# Substitutions in a minibinder against the molybdopterin synthase sulfur carrier subunit

The target was the molybdopterin synthase sulfur carrier subunit from Obtectomera.

Target sequence: MQTQQVRRRGYNMEIEHGVPVKLIFFAQSRELAGVRQTTINLPTKIAYQQLLNLIANRYNLESIKNNILLAKNEEVISDNCDIELRESDNIAVIPPLSGG

Starting binder: DVIKFVKSALQFFEFIMKEIGKGKYSSAVPVRLRIATRIEESLEEYYEILKNMSPDDENREEILRLLRIAIKLAKKLKKALKKVLKQQ

The predicted pose of the binder on its target:
């Protein structure tokens, strides 16, 4: 398995472990973020609020942040739990009901 | 509007899930279970209709994903409500 050496080299260049996770944006969150989906490296364990703050800051969602729902692999995430992330996980960034 | 319906369903389901997590049980549990069941049935009908339309529309795939998320939350909520009902 040749990919192990590449992954180890990537991890050695960064102090903190991260895994590639796909973010998927919808409707208002897509319009604000400017993309339908993207892949970013995230810590394998992260608190819900930390993940939400990171996404909102990086993808221009601060104005709707407190009303966003996050779903991991199509299951809504509880906002009072730590989140465990694995390579190739999907996070849906669902915006609030709004008049536009 | 399917997207508006799905987002309303998600908000309703999440609200009830939070109430259950607080341990505050309502005498409305059987009614809430029936409402969640009816909403899930509507979500599944929308899903089947959209699934059988042309697969080339990327808005279709977006809506199908939202429907899957809502259906999964509906099933989780129904399971939680059934557990509460059996404890009463």
């Amino acid at each position: 398995m040749q990919t192990q050496q590449v992954r180890r080299r990537g991890y050695n260049m960064e102090i903190e472990h991260g895994v590639p996770v796909k973010l998927i944006f919808f409707a208002q969150s897509r319009e604000l973020a400017g993309v339908r989906q993207t892949t970013i490296n995230l810590p394998t364990k992260i608190a819900y609020q930390q993940l939400l703050n990171l996404i909102a800051n990086r993808y221009n969602l601060e104005s709707i942040k407190n009303n966003i729902l996050l779903a991991k692999n199509e299951e809504v995430i509880s906002d009072n739990c730590d989140i465990e992330l694995r390579e190739s996980d999907n996070i849906a960034v669902i915006p609030p009901l709004s008049g536009g | 509007d399917v997207i508006k319906f799905v987002k309303s369903a998600l908000q309703f389901f999440e609200f009830i899930m939070k109430e259950i997590g607080k341990g505050k049980y309502s005498s409305a549990v059987p009614v809430r279970l029936r409402i969640a069941t009816r909403i899930e049935e509507s979500l599944e009908e929308y899903y089947e209709i959209l699934k059988n339309m042309s697969p080339d529309d990327e808005n279709r795939e977006e809506i199908l994903r939202l429907l899957r998320i809502a259906i999964k939350l509906a099933k989780k909520l129904k399971k939680a409500l059934k557990k509460v009902l059996k404890q009463q």

All structures and binding outcomes here are predictions from modeling, not measurements.

## Trial 1

Q11->H changed a residue in the binder's first helix that rested against target L97. Predicted affinity increased greatly, and this variant became the current lead. H11 contacted target L69 and P96 and hydrogen-bonded to the backbone of P95. Its ring probably suited a site offering both nonpolar surface and a polar backbone partner.

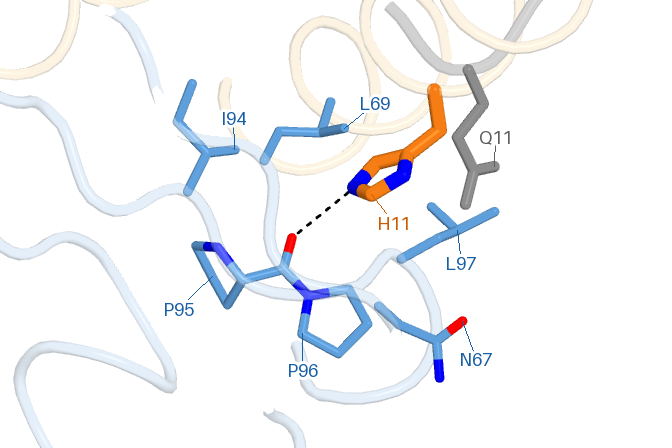
Q11->H near target L69, P95, P96 and L97, with the old side chain gray, the new one orange and target residues blue. Here and below, any dashes link polar atoms that lie close in one sampled model; the description keeps to bonds found in a majority of the models.

## Trial 2

L10->V/K18->T/L66->Y changed two helices. Binder L10 touched target I94, K18 formed a salt bridge with target D79, and L66, in the third helix, lay against target F26 and I94. Predicted binding was sharply reduced. V10 only grazed the target and T18 lost the bridge. Y66 kept its partners, but binder I69 shifted from target I94 to F26. Poorer packing around I94 may have been responsible.

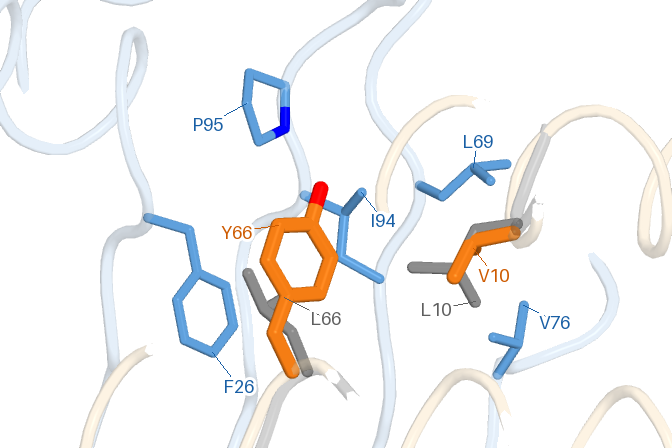
L10->V and L66->Y near target F26 and I94.

## Trial 3

H11->E/K18->E put acids in place of the histidine beside target P95 and the lysine paired with target D79. The pair was expected to reduce affinity severely, and the complex could not be modeled reliably. Charge beside a nonpolar loop and repulsion from D79 were both plausible causes.

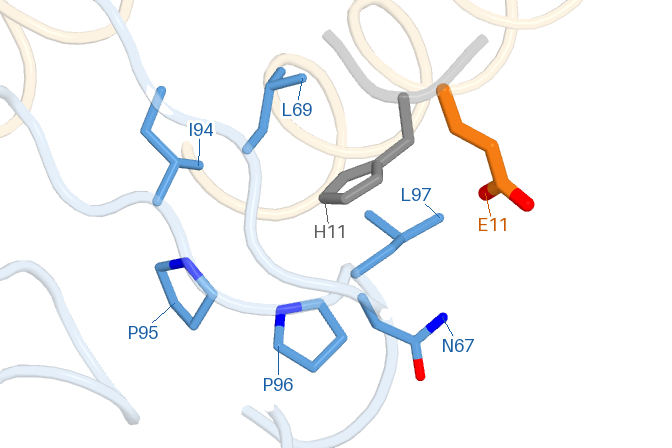
H11->E near target L69, P95 and P96.

## Trial 4

L10->M alone replaced a leucine resting on target I94. It was predicted to impair binding. M10 still reached I94, so the contacts did not explain the loss, though branched leucine may have fitted more snugly than flexible methionine.

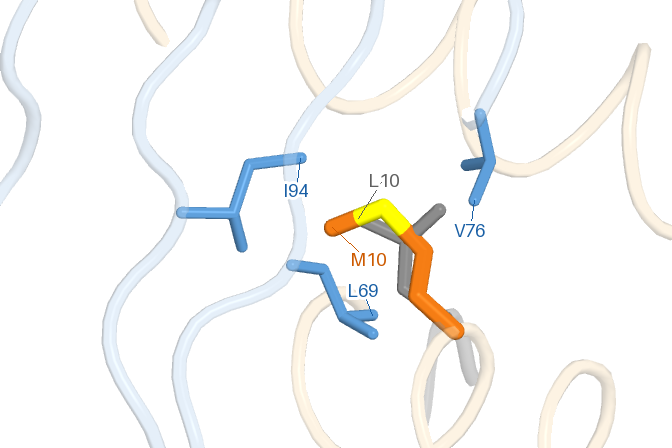
L10->M near target L69, V76 and I94.

## Trial 5

I3->Q/K18->Q/L73->H altered binder residues that respectively brushed target A27, paired with D79 and covered V76. Predicted affinity decreased. Q3 remained peripheral, Q18 lost the bridge, and H73 stayed on V76, while binder K72 lost its salt bridge to target E74. Histidine may have been too polar a cover for valine, but its effect was not isolated.

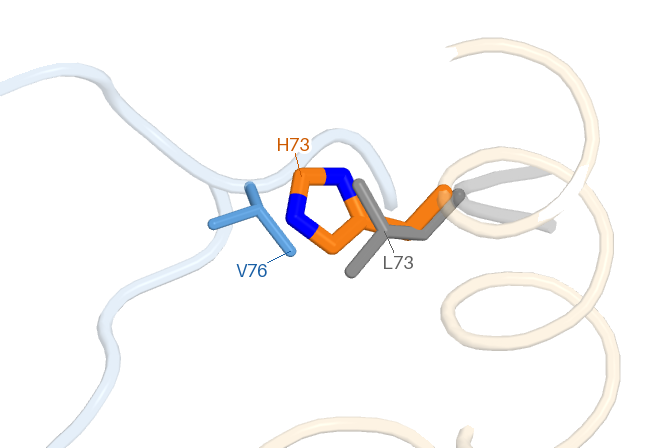
L73->H beside target V76.

## Trial 6

E41->A/K72->R/L73->Y combined a second-helix position lacking any lasting target contact with two in the third helix, where K72 paired with target E74 and L73 touched target V76. The set was expected to enhance affinity and was carried into the current lead. R72 and Y73 kept the same partners, and A41 stayed clear. The larger side chains may have covered this edge better, although no single substitution could be credited.

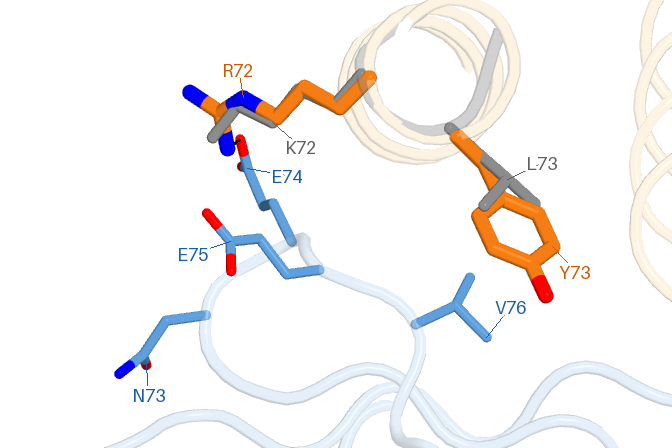
K72->R and L73->Y near target E74 and V76.

## Trial 7

K18->H/I69->N replaced the partner of target D79 and a third-helix isoleucine nestled among target A71, E74 and I94. Predicted affinity fell steeply, and no dependable binding arrangement emerged. Asparagine would put a polar amide into a largely nonpolar site, a likely cost, though H18 could also have contributed.

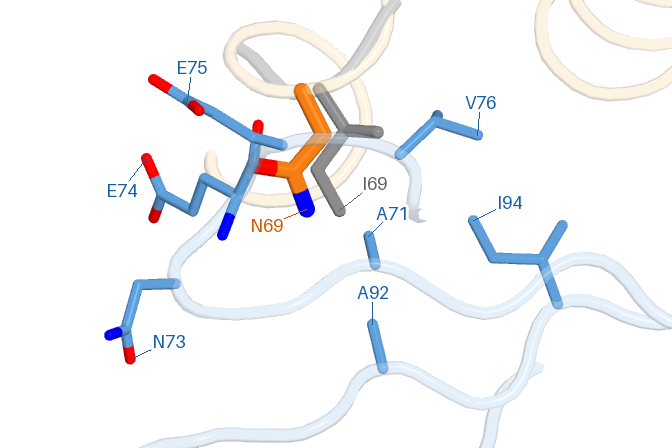
I69->N near target A71, E74 and I94, with the variant overlaid on the earlier design's pose.

## Trial 8

E58->D shortened a third-helix acid that lay along target R36 and formed a salt bridge with it. Predicted binding was essentially unchanged, and the current lead stood. D58 touched R36 without the bridge, suggesting that this charge pair added little.

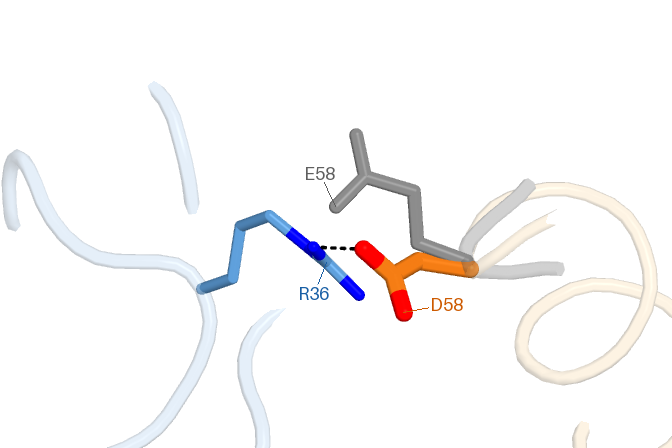
E58->D beside target R36.

## Trial 9

I3->D/R68->M/I69->L affected a light contact with target A27, a salt bridge to target E74, and the isoleucine against target A71, E74 and I94. The combination was predicted to impair binding severely and left the binder's placement uncertain. Leucine preserves hydrophobicity but branches differently, so shape may have mattered at position 69. The lost positive charge or the added acid could equally have hurt.

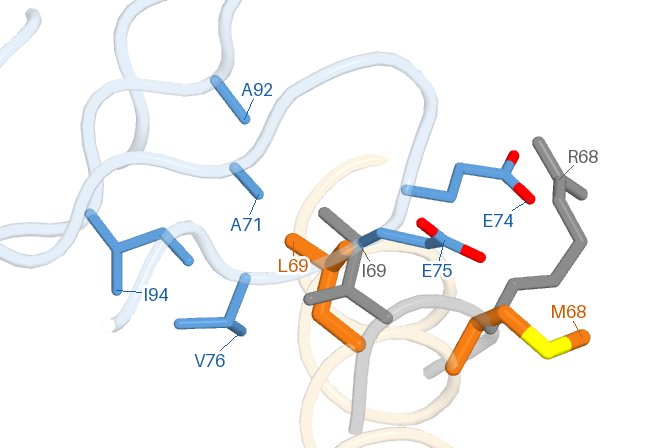
R68->M and I69->L near target A71, E74 and I94.

## Trial 10

L10->Y/E58->D changed the binder's contacts with target I94 and R36, respectively. Predicted affinity dropped substantially. Y10 reached target I94 and L97, while D58 only skimmed R36. Binder K7 and H11 lost their hydrogen bonds to the backbone of target P96 and P95, and H11 left target L69. Since E58->D alone had been neutral, the bulky tyrosine was the likely cause, perhaps by displacing the first helix.

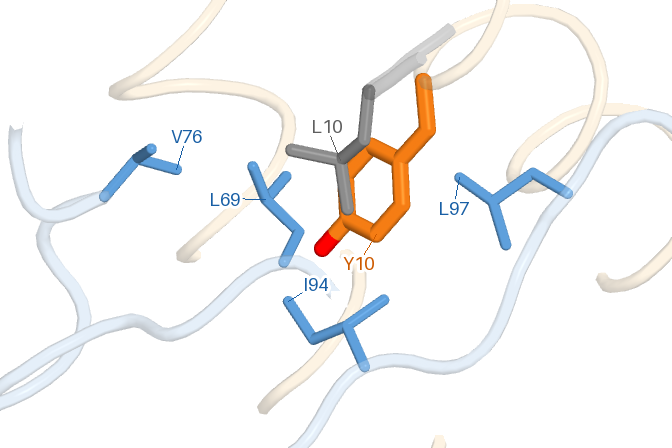
L10->Y near target L69, I94 and L97.

## Trial 11

R72->Y replaced the binder arginine that lay against target E74 and paired with its charge. This single substitution was expected to reduce affinity greatly, and the model gave no trustworthy complex. Both lysine and arginine had worked here, suggesting a need for a flexible, positive side chain.

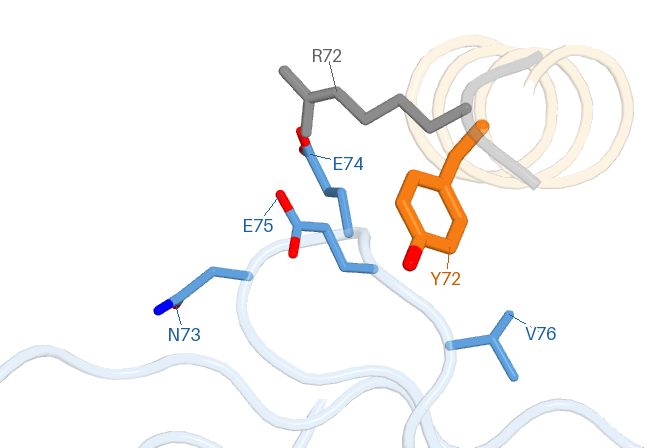
R72->Y near target N73, E74 and E75.

## Trial 12

E62->R/L66->Y changed neighbors on the third helix. E62 touched target F26 and bridged to R30 and R36, while L66 contacted target F26 and I94. Predicted binding was reduced. R62 hydrogen-bonded to the backbone of target F25 and R36, but brought positive charge close to both arginines. Y66 kept its partners, yet binder I69 lost target I94, as in trial 2. Repulsion and crowding may both have contributed.

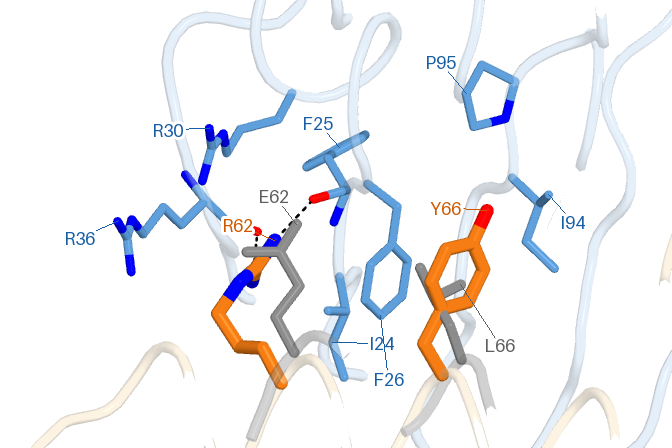
E62->R and L66->Y near target F26, R30, R36 and I94.

## Trial 13

In K7->I/N59->D, the first-helix lysine had touched target L97 and hydrogen-bonded to the backbone of P96 and L97, while the third-helix asparagine had grazed target R36. Predicted affinity increased, and both substitutions joined the current lead. I7 gave up the hydrogen bonds and settled against target P95 and L97, which binder K4 now also touched. D59 formed salt bridges with target R30 and R36. Each suited its surroundings, one nonpolar and one positive, so either could have supplied the gain.

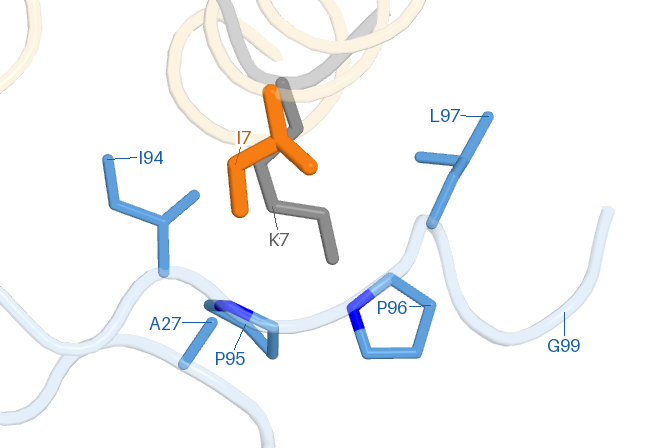
K7->I near target P95, P96 and L97.

## Trial 14

I3->T/K18->A changed the binder's faint contact with target A27 and its salt bridge to target D79. Predicted affinity held about level, and the pair was not kept. T3 still brushed A27. A18 lost the bridge, but binder E14 also no longer sat near the like charge of D79. The bridge therefore appeared dispensable here, making its loss a weak explanation for earlier declines.

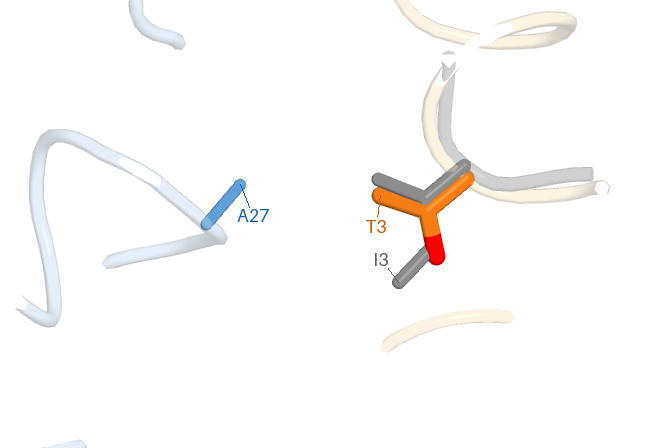
I3->T beside target A27.

## Trial 15

E58->D was tried again, now beside binder D59, with E58 still touching and bridging to target R36. Predicted binding stayed much the same, so E58 remained. D58 made only glancing contact, and binder D59 and E62 probably satisfied R36 well enough.

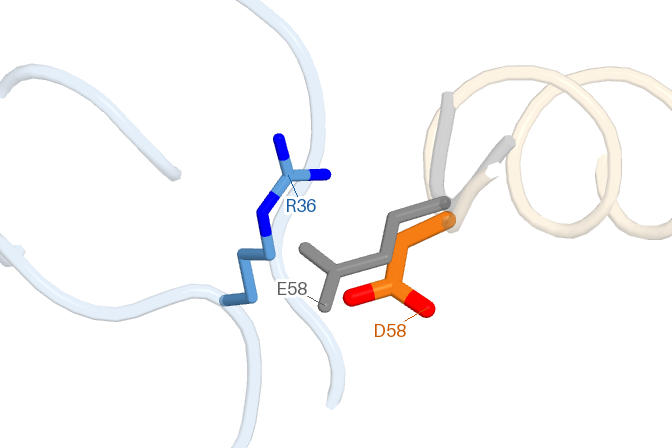
E58->D next to target R36.

## Trial 16

E14->P/E58->A/R65->K altered a first-helix contact with target L69, the bridge to target R36, and a third-helix arginine that spanned target I24, F26 and E74 and paired with the last. Together they were predicted to impair binding. P14 scarcely reached L69, A58 touched R36 without a bridge, and K65 retained only F26. Binder D59 also lost its bridge to target R30. Proline may have distorted the helix, and lysine covered less of the target.

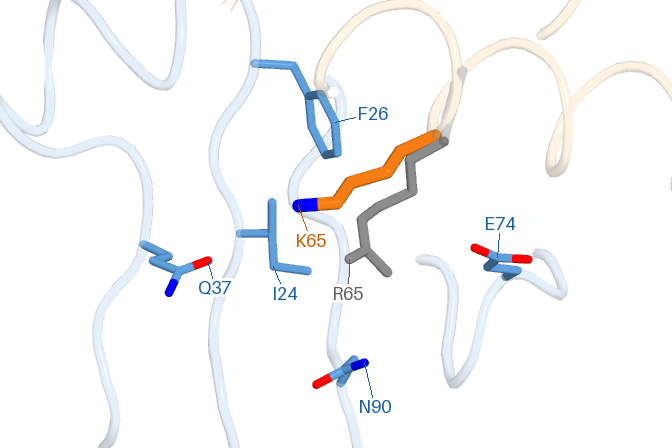
R65->K near target I24, F26 and E74.

## Trial 17

R38->G/R65->L paired a second-helix residue that made no consistent target contact with the arginine across target I24, F26 and E74. Predicted binding was about unchanged, and the current lead was retained. G38 stayed away from the target, while L65 kept the arginine's partners without the salt bridge. Covering this surface seemed to matter more than carrying a charge.

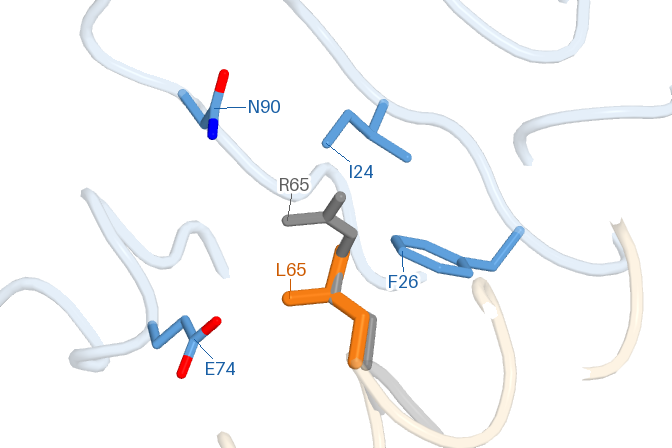
R65->L near target I24, F26 and E74.

## Trial 18

E58->M/R65->Q/L66->W changed the binder's contacts with target R36, with I24, F26 and E74, and with F26 and I94, respectively. Predicted affinity decreased. M58 left the target, Q65 kept only E74, and W66 exchanged I94 for R30. Binder E62 also lost target F26, and D59 its bridge to R30. The large tryptophan and weaker coverage at position 65 may have disrupted the nonpolar center.

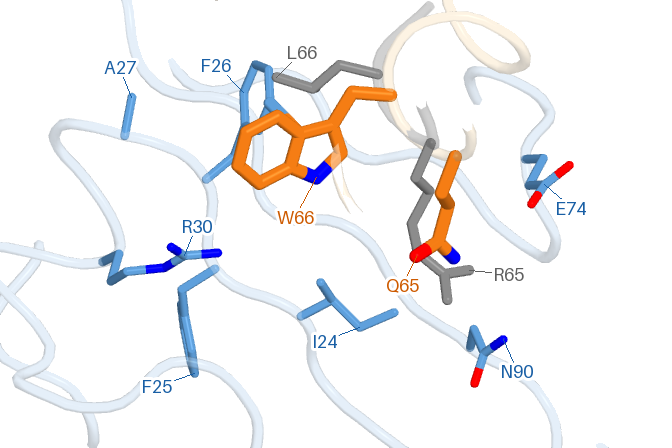
R65->Q and L66->W near target I24, F26, R30 and E74.

## Trial 19

K4->V/H11->Q/I69->N replaced the lysine on target L97, the histidine against target L69, P95 and P96, and the isoleucine among target A71, E74 and I94. The set was expected to reduce affinity drastically, and no credible complex was obtained. It reversed the substitution from trial 1 and repeated the polar one from trial 7, so both were plausible causes. The effect of V4 remained unknown.

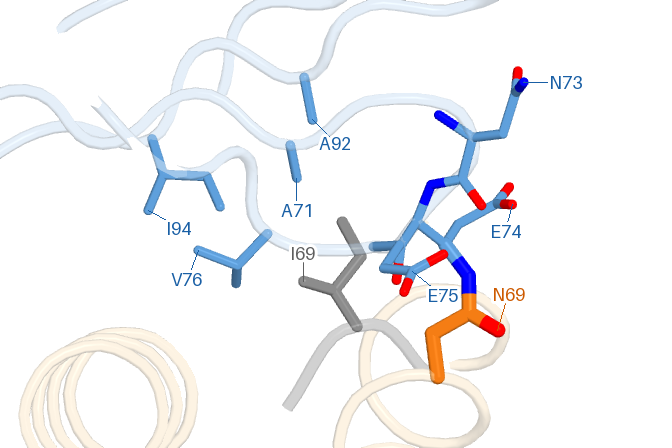
I69->N near target A71, E74 and I94.

## The final design

The best design came from trial 13 and carried K7->I/Q11->H/E41->A/N59->D/K72->R/L73->Y. Its predicted affinity was far above that of the starting binder, and its interface was modeled with confidence.

Final binder: DVIKFVISALHFFEFIMKEIGKGKYSSAVPVRLRIATRIEASLEEYYEILKNMSPDDEDREEILRLLRIAIRYAKKLKKALKKVLKQQ

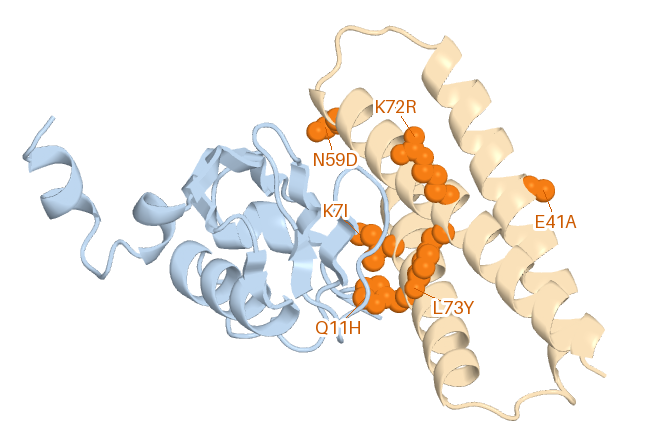
The final complex, with the target pale blue, the binder pale orange and side chains that differ from the start shown as orange spheres.

## What this target wants from a binder

The predictions favored closely fitted aliphatic side chains at the center, with binder L10, L66 and I69 around target I94 and F26. Even methionine at position 10 lowered predicted affinity. Variants with aromatics at 10 or 66, or any tested replacement at 69, also fared worse, though all carried other changes. At the target's P95 to L97 loop, binder H11 gave the clearest predicted gain, combining ring contacts with a backbone hydrogen bond, and nonpolar I7 fitted beside it.

Around this center, the models favored acids at binder 59 and 62 facing target R30 and R36, a positive residue at 72 facing target E74, and leucine or tyrosine at 73 over target V76. Position 65 appeared to need coverage of target I24 and F26, from either arginine or leucine. The salt bridges from binder 18 and 58 seemed optional. The predictions argued against crowding the center, making position 69 polar, placing positive charge beside the target's arginines, or trading the charge at 72 for tyrosine.